Client: A tyrosine sits among lysines and arginines on a helix of my target, the mitochondrial RNA helicase DExH16 (SUV3) from Arabidopsis thaliana.

The target sequence is: LVEDILKVTGDDVEVHTYERLSPLVPLKVPVSSVSSIKTGDCLVTFSRKDIYAYKKTIERAGKHLCSVVYGSLPPETRTAQATRFNDETNDFDVLVASDAIGMGLNLNISRIIFSTLQKYDGSETRDLTVSEIKQIAGRAGRFQSKFPIGEVTCLHKEDLPLLHSSLKSPSPILERAGLFPTFDLLS

My starting nanobody, numbered sequentially like the target, is: DVQLVESGGGLVQPGGSLRLSCAASGFTFSEYDVGWFRQAPGKEREFIGAISWSGYDTWYAVSEKGRFTISRDNSKNTLYLQMNSLRPEDTAVYYCAAGEYSDYLDFESDSWGQGTLVTVSS

In silico complex, binder last:
Amino acid sequence: LVEDILKVTGDDVEVHTYERLSPLVPLKVPVSSVSSIKTGDCLVTFSRKDIYAYKKTIERAGKHLCSVVYGSLPPETRTAQATRFNDETNDFDVLVASDAIGMGLNLNISRIIFSTLQKYDGSETRDLTVSEIKQIAGRAGRFQSKFPIGEVTCLHKEDLPLLHSSLKSPSPILERAGLFPTFDLLS
Amino acid sequence: DVQLVESGGGLVQPGGSLRLSCAASGFTFSEYDVGWFRQAPGKEREFIGAISWSGYDTWYAVSEKGRFTISRDNSKNTLYLQMNSLRPEDTAVYYCAAGEYSDYLDFESDSWGQGTLVTVSS
């Protein structure tokens, strides 16, 4: 199968076979401390309250300023936040965002950090699906960008097994036949 | 105890300007986001804008963008509101508040002072 071929042939088969995906490196170490936040990080969370709480926590450490992106932001504000995050000349070098980070924005994300692998979906709190995890994690790294190799991890070590197993989940042969990178992952 | 004291209000003609001040005491001012609100007679209290604890982020109500400027001086524990191009509709009592940055600067009701009256009249 395609996934077995990718494993057997080693590195770069994903790059050569799919052409449009950047390498994604699942990290073995969580970001358990604000001191481990670095330039190009995107901390993903699933409520507006948590976005602003994490922004304040990171900024109080004094090394980074945070842009924010979430679905209910006005379009002009989303564009301004993205521009500020991508601008290498200022200290707004960390992003705190919801799973809506692909809303037509070019974001130069180096590392995706999941604050949790659960979300409230309007009726209940549930685990993220494998598809959701892959889609969000795939926002790290962009071909022909400042960060061509993306990294992904969690805040909490307890979430790493689910992250890793989700990223390793095989794509069925039928998925290869309908394989299509999402537009947002390739932009 | 926590105190926020507004000043700088007064009577001004339409098209004029005023600068309001809010002096803070009884808490660590530099750790809080702060903002301005106003209340016209017979109306609900209305959010005007806010500035983050660091002063790096500001947020304004859509209706007030471009006319009002919020600033803070953490060394003086003071929040400011510069109001330009004033209109009769800006007539209100203006209040400051401290809280969380963004669009939900909630305060306990006991955190409001008496405010400062701004009257815009020809």

Consultant: Every structure and binding outcome here is predicted, not measured. Each candidate adds binder mutations to the reference, the best design so far.

Client: What about aspartate in place of Ser52 in CDR2, with serine in place of Glu108 in CDR3?

Consultant: The starting nanobody has no reliable pose, so its contacts are unknown. This candidate fares equally poorly in silico and also fails to settle.

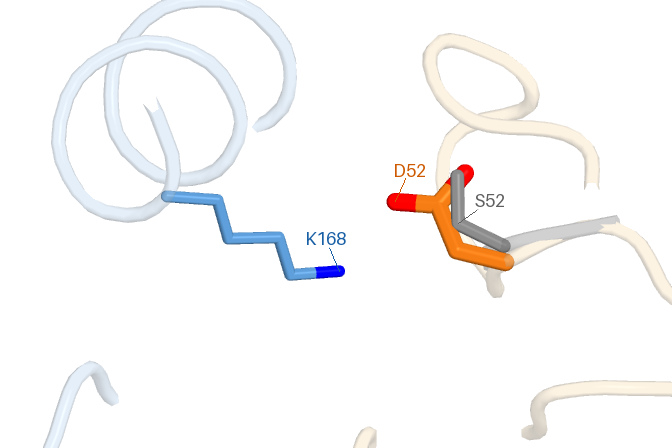
Aspartate in place of Ser52, with target Lys168, shows the old side chain gray (overlaid on the new pose), the new orange and the target blue. Only one of the repeated predictions is pictured each time, with dashes for its possible hydrogen bonds; the description keeps to bonds found in a majority of the models.

Client: And valine in place of Ser102, in CDR3?

Consultant: The serine has no known partner. Again the candidate only ties, with placement still uncertain, so the reference stays.

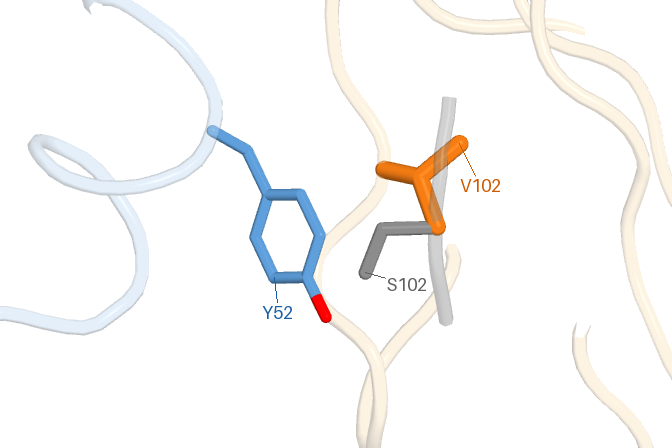
Valine in place of Ser102 appears with target Tyr52.

Client: What about asparagine in place of Ser102?

Consultant: This outperforms the start in silico and becomes the reference. Its pose remains unresolved, so contacts cannot explain why.

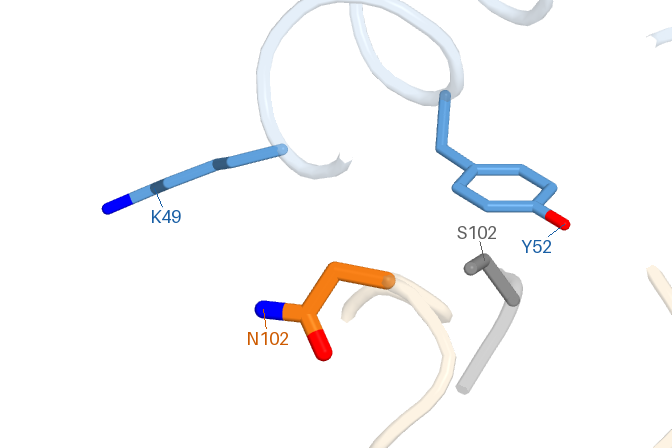
Asparagine in place of Ser102 is overlaid with target Lys49 and Tyr52.

Client: Suppose we put phenylalanine in place of Tyr56, aspartate in place of Glu100, isoleucine in place of Tyr101 and serine in place of Asp103?

Consultant: These CDR2 and CDR3 residues have no assignable contacts. The candidate underperforms and is dropped, with no dependable pose to suggest a cause.

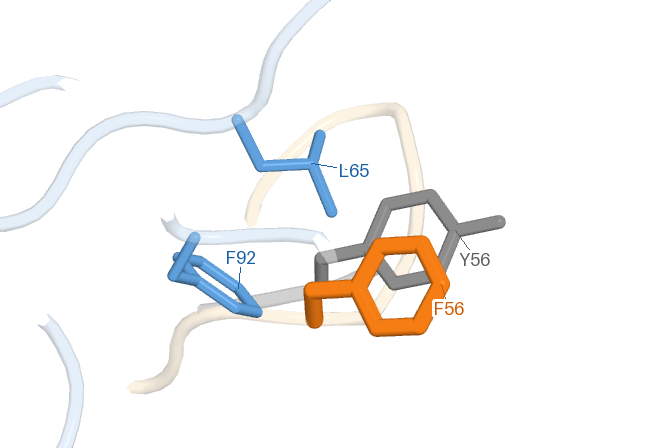
Phenylalanine in place of Tyr56 appears with target Leu65 and Phe92.

Client: Or tryptophan in place of Glu31, tyrosine in place of Asp33, isoleucine in place of Tyr101 and valine in place of Asp103?

Consultant: Partners for these CDR1 and CDR3 residues are likewise unknown. The set underperforms, stays unplaced and is discarded. Removing three acids may suit a basic surface poorly.

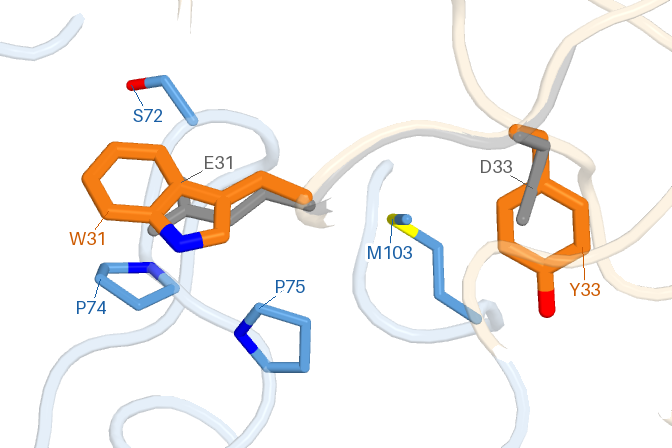
Tryptophan in place of Glu31 and tyrosine in place of Asp33 are overlaid with target Ser72, Pro74, Pro75 and Met103.

Client: How about histidine in place of Tyr56, serine in place of Asn102, and tyrosines in place of CDR3's Ser109 and Ser111?

Consultant: The old residues have no defined contacts. By slightly outperforming in silico, this becomes the reference. A pose emerges: His56 rests on target Leu65, Ser102 grazes target Tyr52, and neither new tyrosine holds a contact. No single mutation can take the credit.

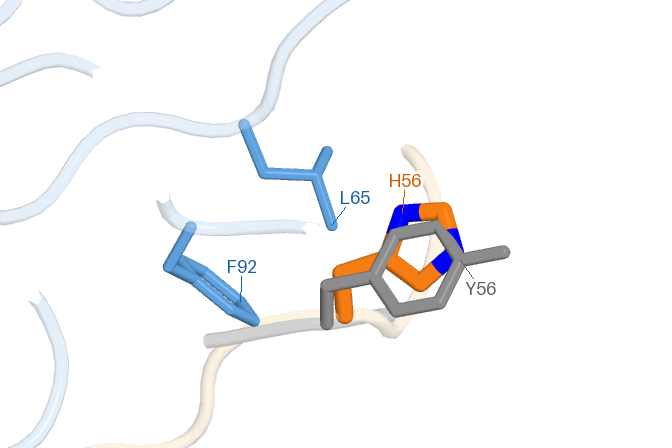
Histidine in place of Tyr56 appears with target Leu65 and Phe92.

Client: And alanine in place of Glu31, isoleucine in place of His56 and glutamate in place of Leu105?

Consultant: Glu31 has backbone hydrogen bonds with target Lys56 and Arg60, His56 meets target Leu65, and CDR3's Leu105 lies against target Tyr70. The result is about level, so the reference stands. Ala31 keeps only the Arg60 bond, Ile56 adds target Phe92, and Glu105 forms a salt bridge with target Arg48. Gains here and elsewhere may offset the losses.

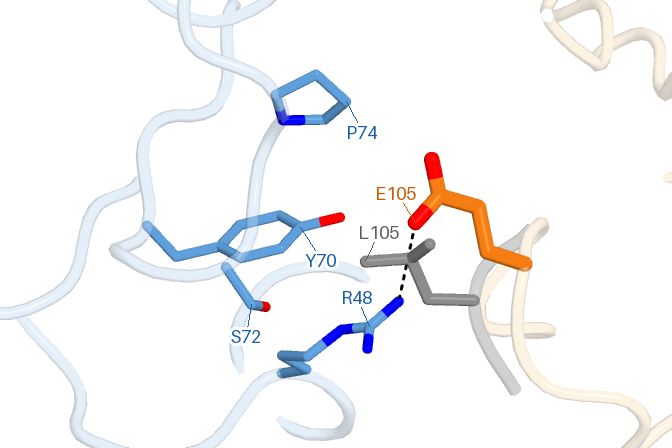
Glutamate in place of Leu105 appears with target Arg48, Tyr70, Ser72 and Pro74.

Client: What about tryptophans in place of Asp33, Asp57 and Tyr101?

Consultant: Asp33 pairs with target Lys56, CDR2's Asp57 bridges target Lys55 and Arg84, and Tyr101 brushes target Tyr52 and Lys56. The candidate underperforms by a wide margin and is dropped. No trustworthy pose survives, plausibly because bulky neutral rings cannot replace those salt bridges.

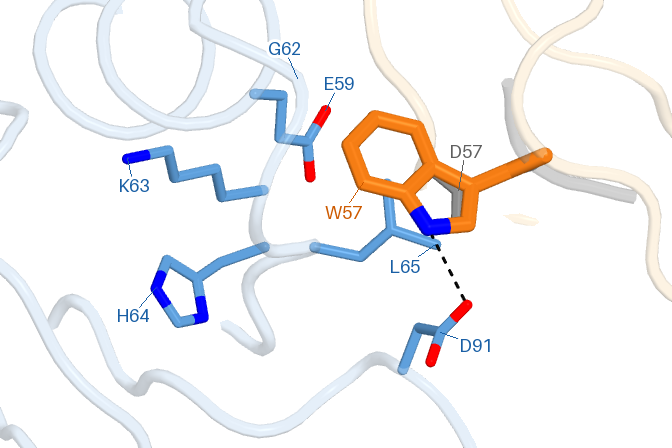
Tryptophan in place of Asp57 is overlaid with target residues including Glu59, Leu65 and Asp91.

Client: And aspartate in place of Ser30, arginine in place of His56 and serine in place of Tyr109?

Consultant: Only His56 has a steady partner, target Leu65. In silico this far outperforms the reference and replaces it. Arg56 still lies on Leu65, while Ser109 and CDR1's Asp30 hold no contact. Binder Tyr104 gains a backbone hydrogen bond with target Tyr52 and packing against target Val68 and Gln81, though Asp33 loses its salt bridge. Better seating of CDR3 may explain the gain, but no mutation is isolated.

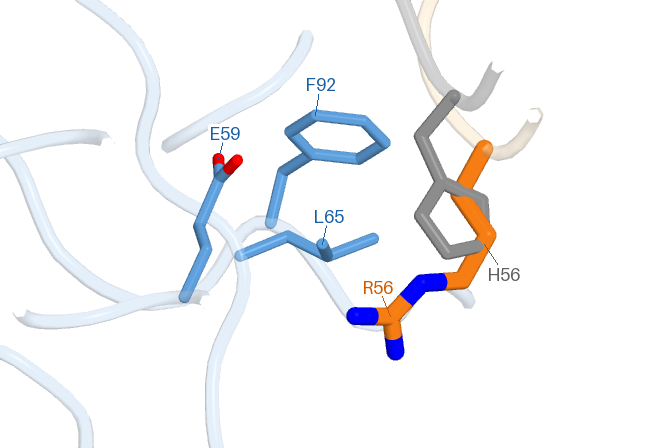
Arginine in place of His56 appears with target Glu59, Leu65 and Phe92.

Client: What does lysine in place of framework Val62 do?

Consultant: The valine just skims target Pro74. Performance is essentially unchanged, so valine stays. Lys62 finds no lasting partner, suggesting a peripheral position, although binder Tyr101 gains contacts with target Arg48 and Lys49.

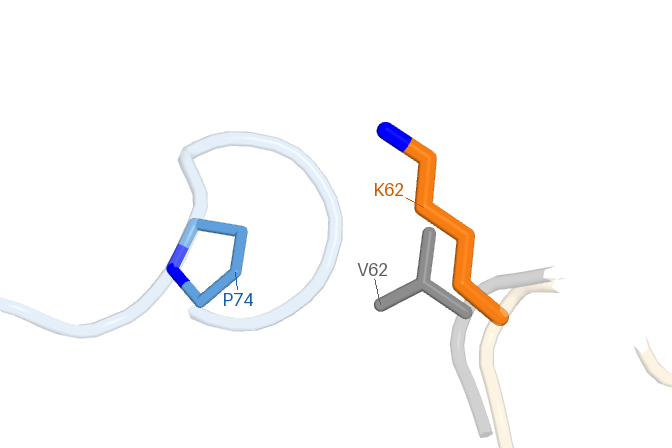
Lysine in place of Val62 appears with target Pro74.

Client: And histidine in place of Arg56, with proline in place of Ser102?

Consultant: Arg56 leans on target Leu65, and Ser102 grazes target Tyr52. The pair heavily underperforms in silico and is rejected. His56 retains Leu65, but the pose shifts: binder Tyr104 loses target Tyr52, and Glu100 loses its bond to target Lys56. Proline may distort CDR3, though losing arginine could also matter.

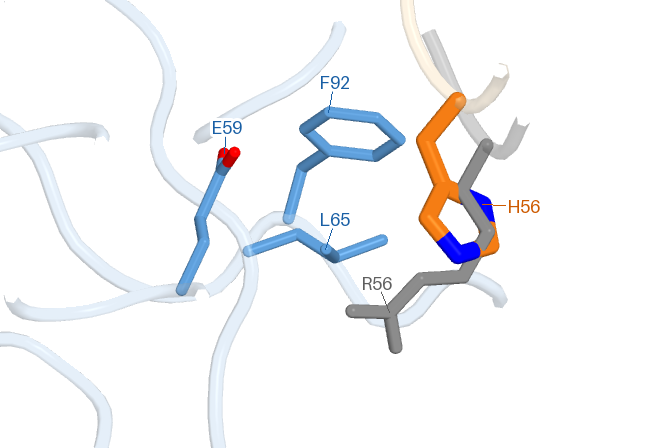
Histidine in place of Arg56 appears with target Glu59, Leu65 and Phe92.

Client: How about serine in place of Asp30, tyrosine in place of Arg56 and phenylalanine in place of Tyr104?

Consultant: Asp30 is unengaged, and Arg56 touches target Leu65. Tyr104 nestles among target Tyr52, Val68 and Gln81, hydrogen bonding to target Arg84. This probably underperforms, so the reference holds. Tyr56 keeps Leu65 and Phe104 preserves the ring's packing, but the Arg84 bond disappears. The missing hydroxyl is one possible cause.

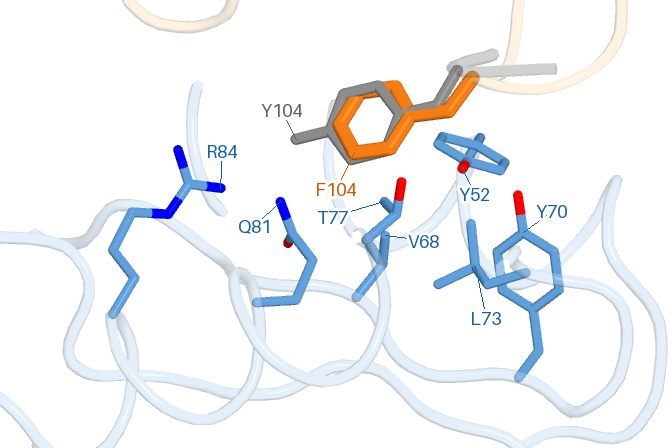
Phenylalanine in place of Tyr104 appears with target residues including Tyr52, Val68, Gln81 and Arg84.

Client: And histidine in place of Ser54 in CDR2, with serine in place of Gly99 in CDR3?

Consultant: Neither old residue consistently reaches the target. The candidate slightly underperforms and is set aside. His54 hydrogen bonds to target Glu59 and meets target Leu65, while Ser99 brushes target Lys56. Binder Leu105 loses target Leu73, which may outweigh those additions.

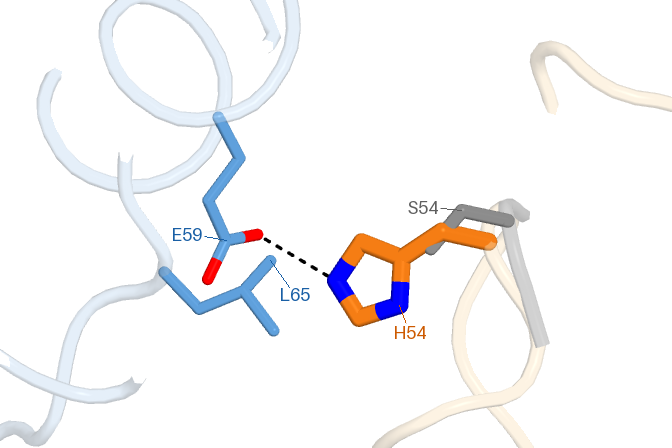
Histidine in place of Ser54 appears with target Glu59 and Leu65.

Client: What about glutamate in place of Ser52, histidine in place of Ser54 and glutamine in place of Glu108?

Consultant: None has a stable partner beforehand. The candidate roughly matches the reference, which stays. His54 again meets target Glu59 and Leu65, and Gln108 remains free. Glu52 bridges to target Lys55 but approaches Glu59, so repulsion may cancel the benefit. Binder Tyr104 also trades packing against target Tyr52 for Leu73.

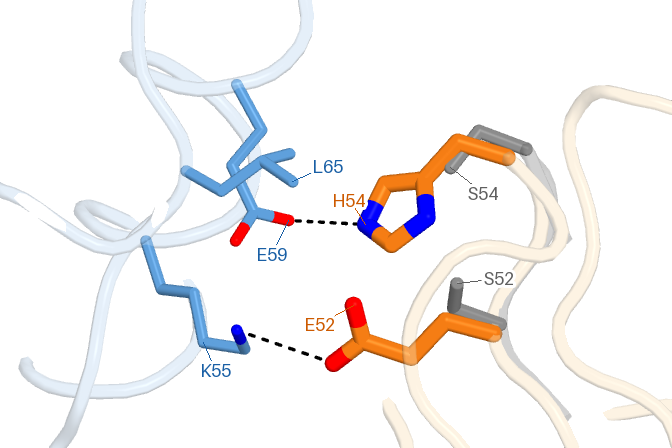
Histidine in place of Ser54 and glutamate in place of Ser52 appear with target Lys55, Glu59 and Leu65.

Client: Which design is best overall?

Consultant: The one carrying Asp30, Arg56 and Tyr111, which far outperforms the start in silico and has a confidently predicted interface: DVQLVESGGGLVQPGGSLRLSCAASGFTFDEYDVGWFRQAPGKEREFIGAISWSGRDTWYAVSEKGRFTISRDNSKNTLYLQMNSLRPEDTAVYYCAAGEYSDYLDFESDYWGQGTLVTVSS

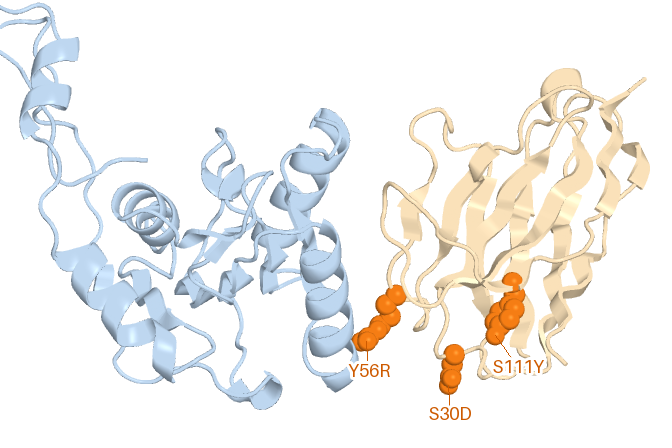
The whole complex shows the target pale blue, the binder pale orange and side chains differing from the start as orange spheres.

Client: So what does this target want?

Consultant: The predictions favor acids facing its basic residues: binder Asp57 against target Lys55 and Arg84, and Asp103 against target Arg48. They favor an aromatic at binder position 104, probably tyrosine, beside target Tyr52. Binder Trp53, Tyr101 and Leu105 add packing, though a candidate with Glu105 holds level. Every residue modelled in a reliable pose at binder position 56 touches target Leu65, with arginine present in the best combination. Extra contacts alone promise no gain. The predictions argue against combinations that swap interface acids for bulky rings or put proline at binder position 102.